# Substitutions in a minibinder against a Lactobacillales acetyltransferase

Target acetyltransferase: MNNQITLAYLDYDDLDALQVVSVVSFYESFIDGADPLDMQGYLQTQLTTEILAVELAQSTSKFIGIKDHQILIGYMKVNDEKDAIEIQRLYLLKDYQNKGLGQRLLDEANRYAKTNKNVIYV

Starting binder, 92 residues: EEEEEEEEEEEEEEEKKEMKFLQQLFLLFFKAFAGQSNMDPEELKESPTVRKLFKSMIKVFEKHFPKKKVKEVMDQFLQDFKELLEKKEKKQ

Co-folded model of the target and the binder:
């Protein structure tokens, strides 16, 4: 039972942790096929703290995080569109994968959509 | 001969960019967990979850960057942090 695993809607106080999870998960996902310099360039232009801060401030973006003992270890960005929600990013640290935690994030997105919208897409 | 010097200069420039990037990632880790959460370094070291995340970060960086370079940046980062704490103690 994962009593110490919790979900939370993230805010600006989570900004640096959000980027750490994004960076580590990004590198974990591209083990064998990507040039490290290309990965560095992507992170420095597309997943900066400045970009994440803008996304956190948008009323149409929700960041749902998953924490282990209050330490962020994964998250999902949900875009709230007119009649639907879009799941744009789902990052989960490799050591936490295959434990049902990704499904817990998706279940929360479905619960959010059920309350506010009726359609989810990715 | 001139081509060899130009290639060597380009490799040194790329190595400097890699070192700076690694340094920025270790600093980001510190900001995320020690600076923002008001955890002091001892609380950070005692958190199993923070240690697991730090180990995951080191493991993934060693897959994408030379292990010796990752160790050098990590050691320098930890030394700089230790020196900062010692300066704070002297001001008391």
């Amino acid at each position: 039972m994962n009593n110490q695993i919790t979900l939370a809607y993230l805010d600006y106080d989570d900004l640096d942790a959000l980027q750490v999870v994004s960076v580590v998960s990004f590198y974990e996902s591209f083990i064998d096929g990507a040039d490290p310099l290309d990965m560095q360039g992507y992170l420095q232009t597309q997943l900066t703290t400045e970009i994440l801060a803008v996304e956190l401030a948008q009323s149409t973006s929700k960041f749902i995080g998953i924490k282990d003992h209050q330490i962020l270890i994964g998250y999902m960005k949900v875009n709230d569109e007119k009649d639907a929600i879009e799941i744009q990013r789902l990052y989960l640290l490799k050591d936490y994968q295959n434990k049902g935690l990704g499904q817990r994030l998706l279940d929360e997105a479905n619960r959010y959509a059920k309350t506010n919208k009726n359609v989810i897409y990715v | 001969e001139e081509e060899e010097e130009e290639e060597e200069e380009e490799e040194e420039e790329e190595e400097k960019k890699e070192m700076k990037f690694l340094q920025q990632l270790f600093l980001l880790f510190f900001k995320a967990f020690a600076g923002q959460s008001n955890m002091d370094p001892e609380e950070l070291k005692e958190s199993p979850t923070v240690r697991k995340l730090f180990k995951s970060m080191i493991k993934v960086f060693e897959k994408h960057f030379p292990k010796k370079k990752v160790k050098e940046v990590m050691d320098q980062f930890l030394q700089d942090f230790k020196e900062l704490l010692e300066k704070k103690e002297k001001k008391q």

The site centres on the target helix running from Asp16 to Ile31, where valines lie among polar and charged residues. It is flanked by Gln40 to Thr49, a strand and loop around Ile71, and Leu93 to Tyr96.

All structures and binding effects here are computed, and none is measured. Each variant makes substitutions in the running best, initially the starting binder, which has no reliably modelled position on the target.

## Variant 1

Problem: What follows from Leu28Pro/Phe29His in binder helix 1 and Val60Leu in helix 3?

Solution: Predicted binding is weaker, and the starting binder stays. Neither design docks convincingly, so contacts offer no explanation, though proline generally disrupts helices.

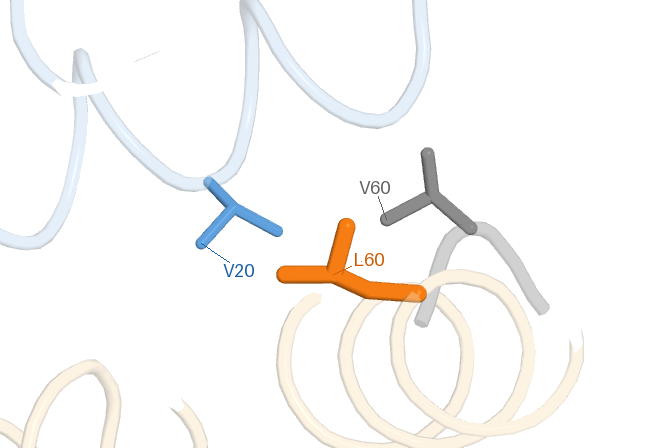
Val60Leu near target Val20, with the old binder overlaid on the new pose; old side chains are gray, new ones orange and target residues blue. Throughout, dashed lines are the polar contacts of just the one model drawn; the text counts only contacts that most of the models share.

## Variant 2

Problem: How does Glu14Arg/Leu28Asn/Val60Met/Lys67Val fare?

Solution: It is predicted to strengthen binding and becomes the running best. A defined interface appears. Asn28 rests against target Asp16 and hydrogen-bonds to target Gln19 and Thr49, a polar patch suited to an amide. Met60 packs against target Val23 and Tyr27. Arg14 only grazes the target and Val67 makes no lasting contact, but no substitution can be credited individually.

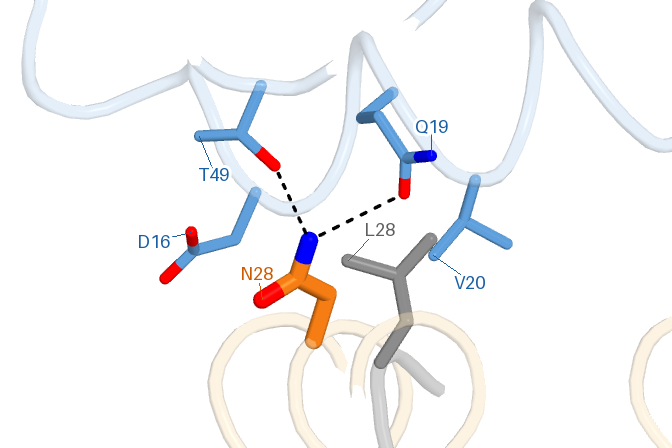
Leu28Asn with target Asp16, Gln19, Val20 and Thr49.

## Variant 3

Problem: What does Phe21Thr/Thr49Ile/Met57Leu do?

Solution: Predicted binding is far weaker, and no reliable pose remains. Binder Phe21 had covered target Val23, Leu43 and Gln44, binder Thr49 had hydrogen-bonded to target Tyr96, and Met57 had touched target Val24. Losing the ring or the hydroxyl could each be costly.

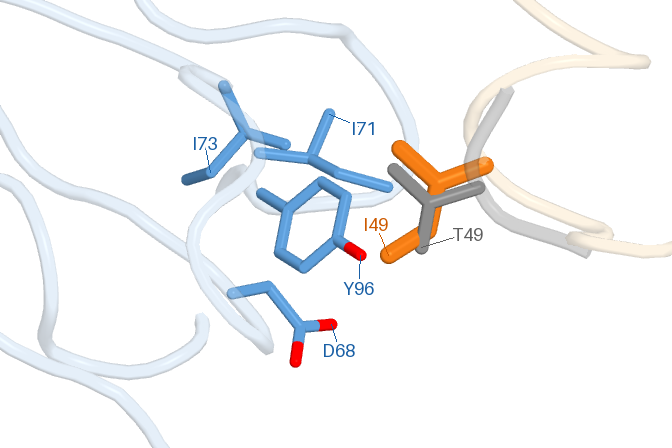
Thr49Ile with target Asp68, Ile71, Ile73 and Tyr96.

## Variant 4

Problem: What is the effect of Ala32Ile in helix 1?

Solution: This single substitution is predicted to weaken binding greatly. Binder Ala32 sits against target Asp16 and Ala17, whereas the isoleucine variant finds no dependable placement. The helices probably approach too closely for a branched side chain.

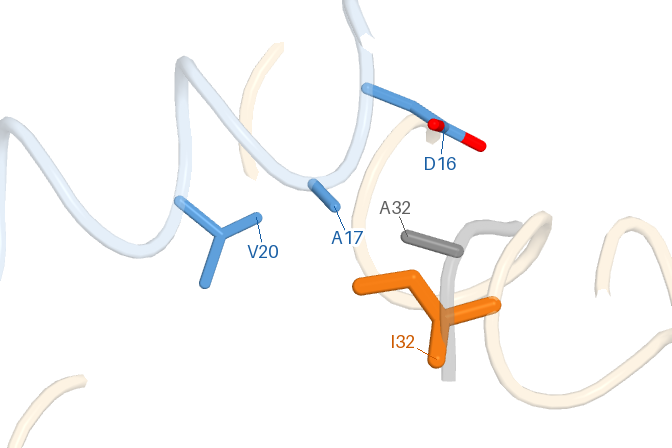
Ala32Ile with target Asp16, Ala17 and Val20.

## Variant 5

Problem: How does Arg14Leu/Phe29Tyr/Met60Phe compare?

Solution: Predicted binding is much weaker, with the pose now uncertain. Tyrosine adds a hydroxyl where Phe29 met nonpolar target Val20, and a rigid ring replaces flexible Met60 beside target Val23 and Tyr27. Either may fit poorly, and the peripheral Arg14 changes too.

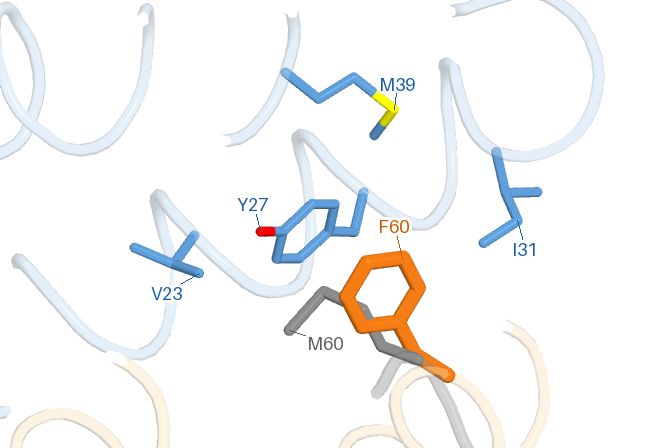
Met60Phe with target Val23, Tyr27, Ile31 and Met39.

## Variant 6

Problem: What comes of Arg14Glu/Glu18Ser/Phe33Tyr/Met60Ala?

Solution: The set is predicted to weaken binding sharply, and docking becomes unreliable. Phe33 had occupied a hydrophobic patch of target Ala17, Val20 and Ile71, which may not accept a hydroxyl. Alanine lacks methionine's reach, and serine shortens a side chain that touched target Gln40.

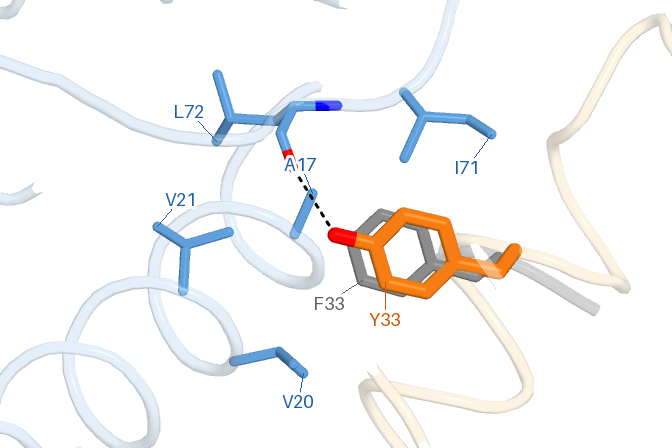
Phe33Tyr with target Ala17, Val20, Val21, Ile71 and Leu72.

## Variant 7

Problem: What does Lys17Asn do in helix 1?

Solution: Predicted binding is essentially unchanged, so the running best stays. Both side chains merely brush target Gln44, suggesting that little depends on this lysine.

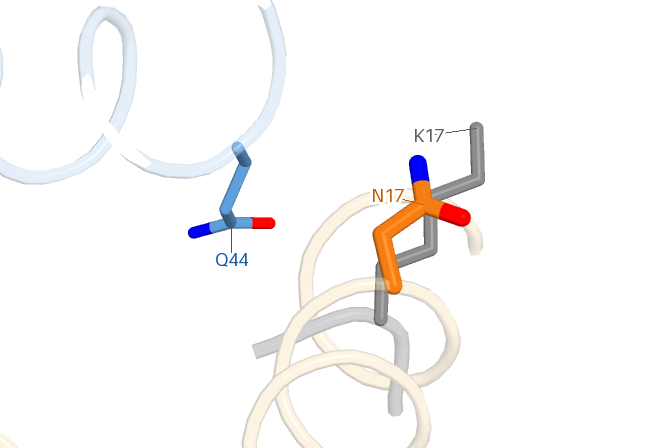
Lys17Asn with target Gln44.

## Variant 8

Problem: How does Lys17Tyr/Phe21Leu/Asn28Asp/Met60Arg perform?

Solution: Predicted binding is far weaker, and the binder has no settled position. Plausible causes include a smaller side chain against target Leu43, a negative Asp28 beside target Asp16, and a charge where Met60 met target Val23.

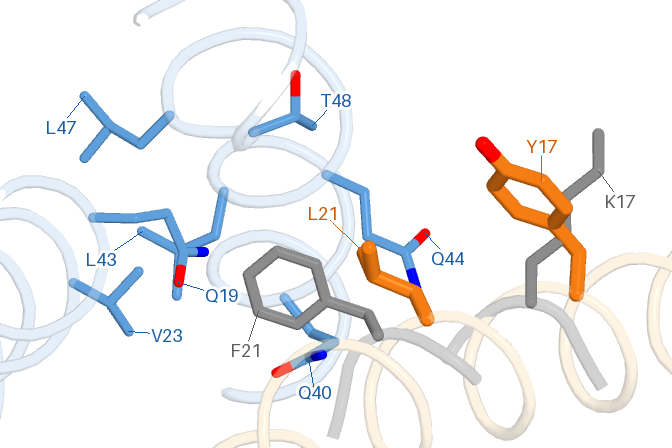
Phe21Leu/Lys17Tyr overlaid on the earlier pose, with target Val23, Gln40, Leu43, Gln44 and Leu47.

## Variant 9

Problem: What happens with Lys63Asp in helix 3?

Solution: It is predicted to strengthen binding and is carried forward. Lys63 had packed against target Ile31 and formed a salt bridge with target Asp32. Asp63 instead hydrogen-bonds to target Tyr27. A short acceptor may suit that hydroxyl, though the contacts alone do not show why the trade pays.

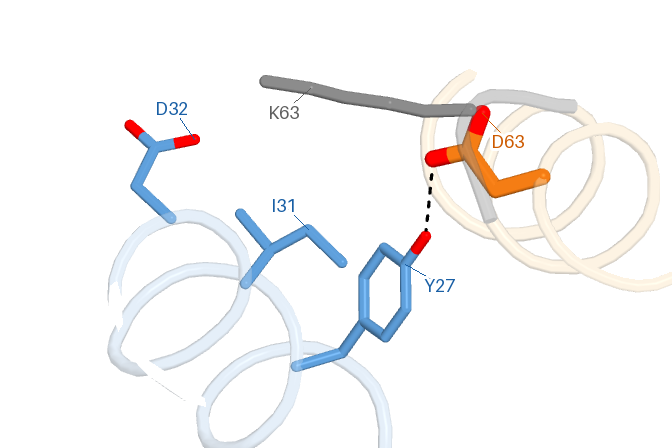
Lys63Asp with target Tyr27, Ile31 and Asp32.

## Variant 10

Problem: What does Ser56Ile do in helix 3?

Solution: Predicted binding stays about level, and the substitution is not kept. A hydrogen bond to target Glu28 gives way to packing against target Val24, Tyr27 and Glu28, apparently an even exchange.

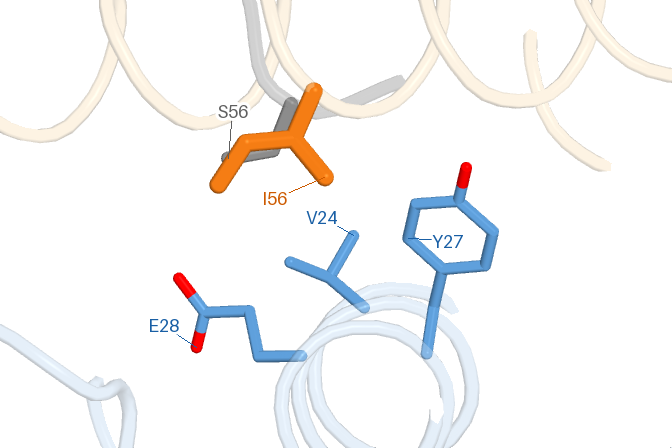
Ser56Ile with target Val24, Tyr27 and Glu28.

## Variant 11

Problem: What results from Glu18Gln/Phe21Trp/Gln36Lys/Asp63Leu?

Solution: Predicted binding is weaker. Gln18 gains a hydrogen bond to target Gln40, Lys36 forms a salt bridge with target Asp16, and Trp21 keeps phenylalanine's partners. Leu63 swaps the hydrogen bond to target Tyr27 for packing against it and target Ile31. That loss or tryptophan's bulk may outweigh the gains.

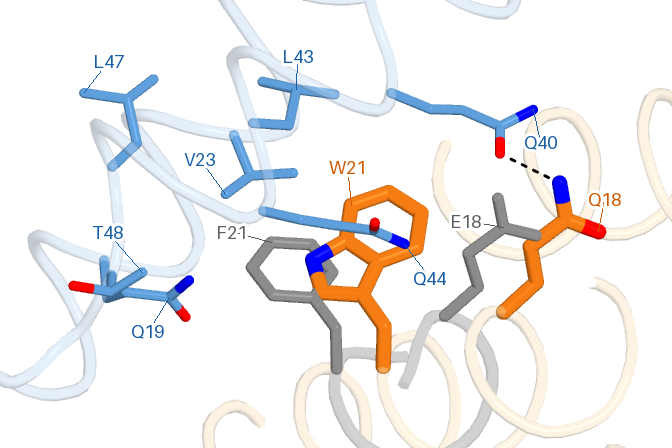
Phe21Trp/Glu18Gln with target Val23, Gln40, Leu43, Gln44 and Leu47.

## Variant 12

Problem: How does Phe21Gln/Asn28Arg/Gln36His/Met60Val fare?

Solution: It is predicted to weaken binding severely, leaving no trustworthy pose. Glutamine removes the ring from target Val23 and Leu43, arginine may be too long to reproduce Asn28's hydrogen bonds, and valine shortens position 60. Their effects cannot be separated.

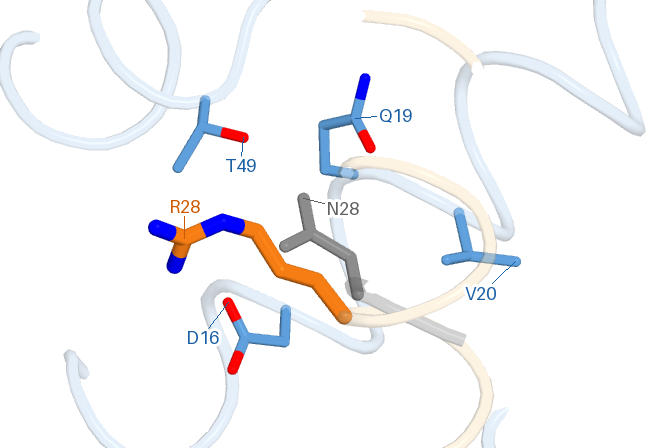
Asn28Arg overlaid on the earlier pose, with target Asp16, Gln19, Val20 and Thr49.

## Variant 13

Problem: What is the effect of Phe21Tyr in helix 1?

Solution: Predicted binding is weaker. Tyrosine still packs against target Leu43 and Gln44 and adds a hydrogen bond to the backbone of target Leu47, but it leaves target Val23. The hydroxyl may draw the ring away from its best hydrophobic fit.

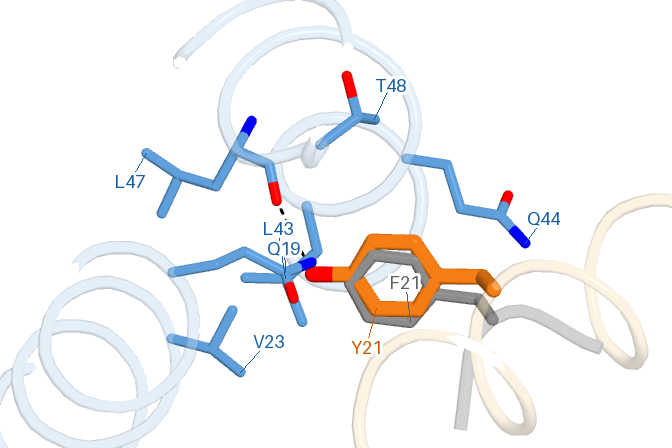
Phe21Tyr with target Val23, Leu43, Gln44 and Leu47.

## Variant 14

Problem: What does Glu18Lys do in helix 1?

Solution: Predicted binding is stronger, making this the running best. Glu18 had packed against target Gln40, while Lys18 only skims target Gln40 and Gln44. Elsewhere, binder His64 gains a backbone hydrogen bond with target Gln40, and Phe65 settles against both glutamines. Binder Thr49 loses target Ile71, and Asp63 loses its bond to target Tyr27. The benefit may therefore be indirect, arising from a shift in seating.

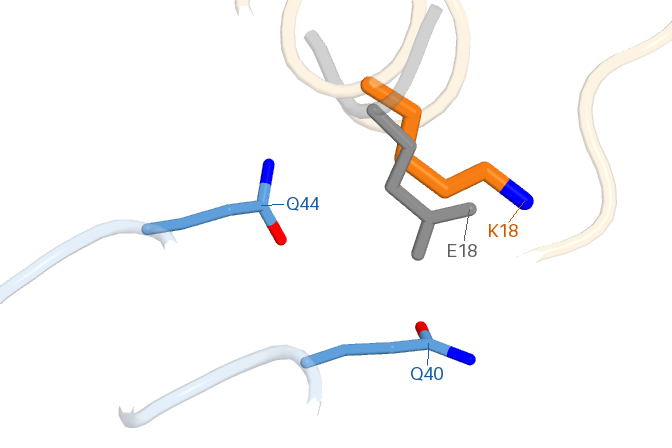
Glu18Lys with target Gln40 and Gln44.

## Variant 15

Problem: What follows from Thr49Val/Ser56Arg/Phe65Ala/Gln79Lys?

Solution: Predicted binding is much weaker, and the pose is no longer dependable. Valine resembles threonine in shape but cannot hydrogen-bond to target Tyr96. Alanine removes the ring lying against target Gln40, Leu43 and Gln44, while Arg56 adds bulk near target Tyr27. Any of these could contribute.

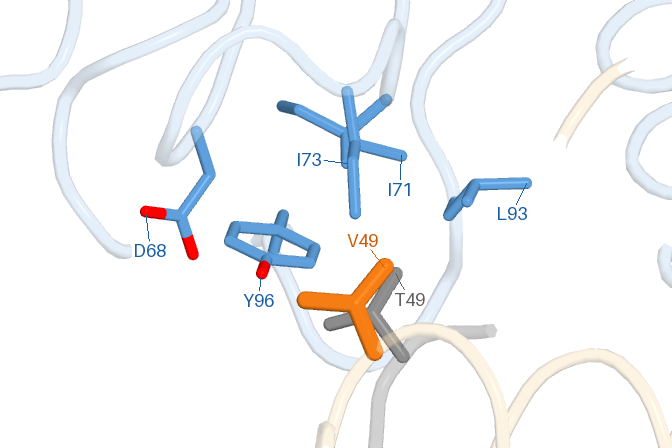
Thr49Val with target Asp68, Ile71, Ile73, Leu93 and Tyr96.

## Variant 16

Problem: How does Leu25Phe/Phe33Met/Ser47Thr compare?

Solution: The combination is predicted to weaken binding greatly, with no convincing docking. Leu25 had nestled against target Val20 and Val23, and Phe33 against target Ala17, Val20 and Ile71. Both replacements are hydrophobic, so shape may be the difficulty. Ser47 had scarcely reached the target.

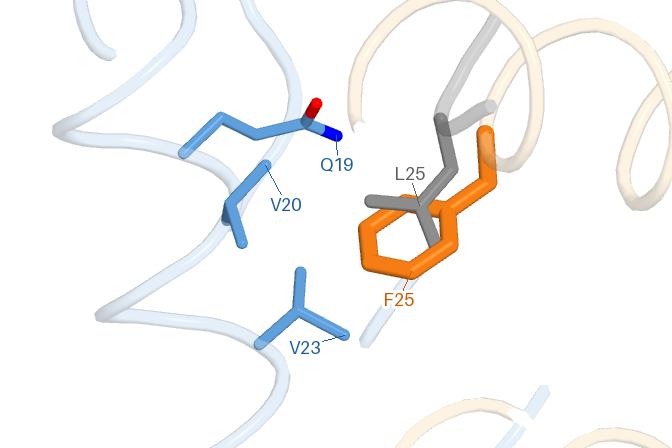
Leu25Phe with target Gln19, Val20 and Val23.

## Variant 17

Problem: What comes of Ser56Ile/His64Phe/Lys88Glu?

Solution: Predicted binding is stronger, and all three are kept. Ile56 packs against target Val24, Tyr27 and Glu28, which serine only grazed. His64 had hydrogen-bonded to target Tyr27, whereas Phe64 lies against target Gln40 and Leu43. Asp63 regains its bond to target Tyr27, Phe65 leaves the target glutamines, and Glu88 makes no lasting contact. Ser56Ile was neutral in an earlier background, so Phe64's nonpolar ring is a plausible but unproven contributor.

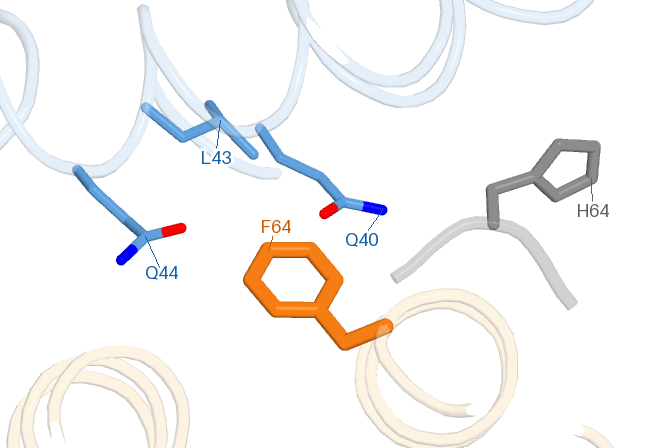
His64Phe with target Gln40, Leu43 and Gln44, the old binder overlaid on the new pose.

## The final design

Variant 17 is the overall best, with a confidently modelled interface and far stronger predicted binding than the start. It carries Glu14Arg/Glu18Lys/Leu28Asn/Ser56Ile/Val60Met/Lys63Asp/His64Phe/Lys67Val/Lys88Glu.

Final binder: EEEEEEEEEEEEEREKKKMKFLQQLFLNFFKAFAGQSNMDPEELKESPTVRKLFKIMIKMFEDFFPVKKVKEVMDQFLQDFKELLEKEEKKQ

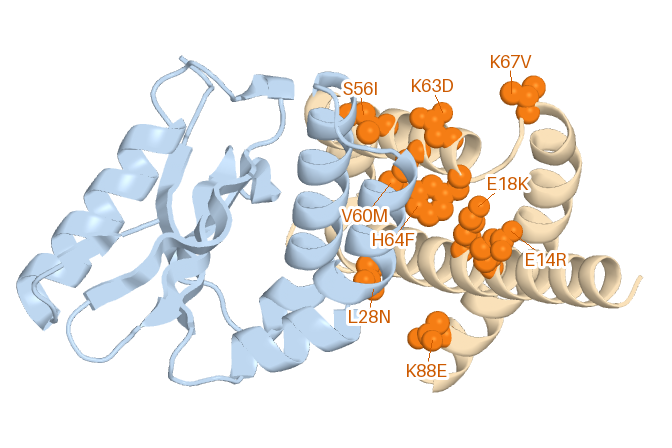
The final complex, with the target pale blue, the binder pale orange and side chains that differ from the start as orange spheres.

## What this target wants

The predictions favor closely fitted hydrophobic side chains on binder helices 1 and 3. Phe21, Leu25, Phe29 and Phe33 cover target Val20, Val23, Leu43 and Ile71, while Leu53, Ile56 and Met60 cover target Val23, Val24 and Tyr27. Phe64 adds packing against target Leu43.

Around this core, they favor short polar partners: binder Asn28 for target Gln19 and Thr49, binder Thr49 for target Tyr96, and Asp63 for target Tyr27. Binder Lys31 and Lys52 form salt bridges with target Asp16 and Asp95, and lysine is preferred to glutamate at binder position 18.

Single substitutions argue against branched bulk at binder position 32 and a hydroxyl on Phe21. Combined substitutions suggest, less certainly, that reshaping the other hydrophobic anchors or replacing binder Asn28 or Thr49 is best avoided. An added hydrogen bond or salt bridge does not by itself ensure stronger predicted binding.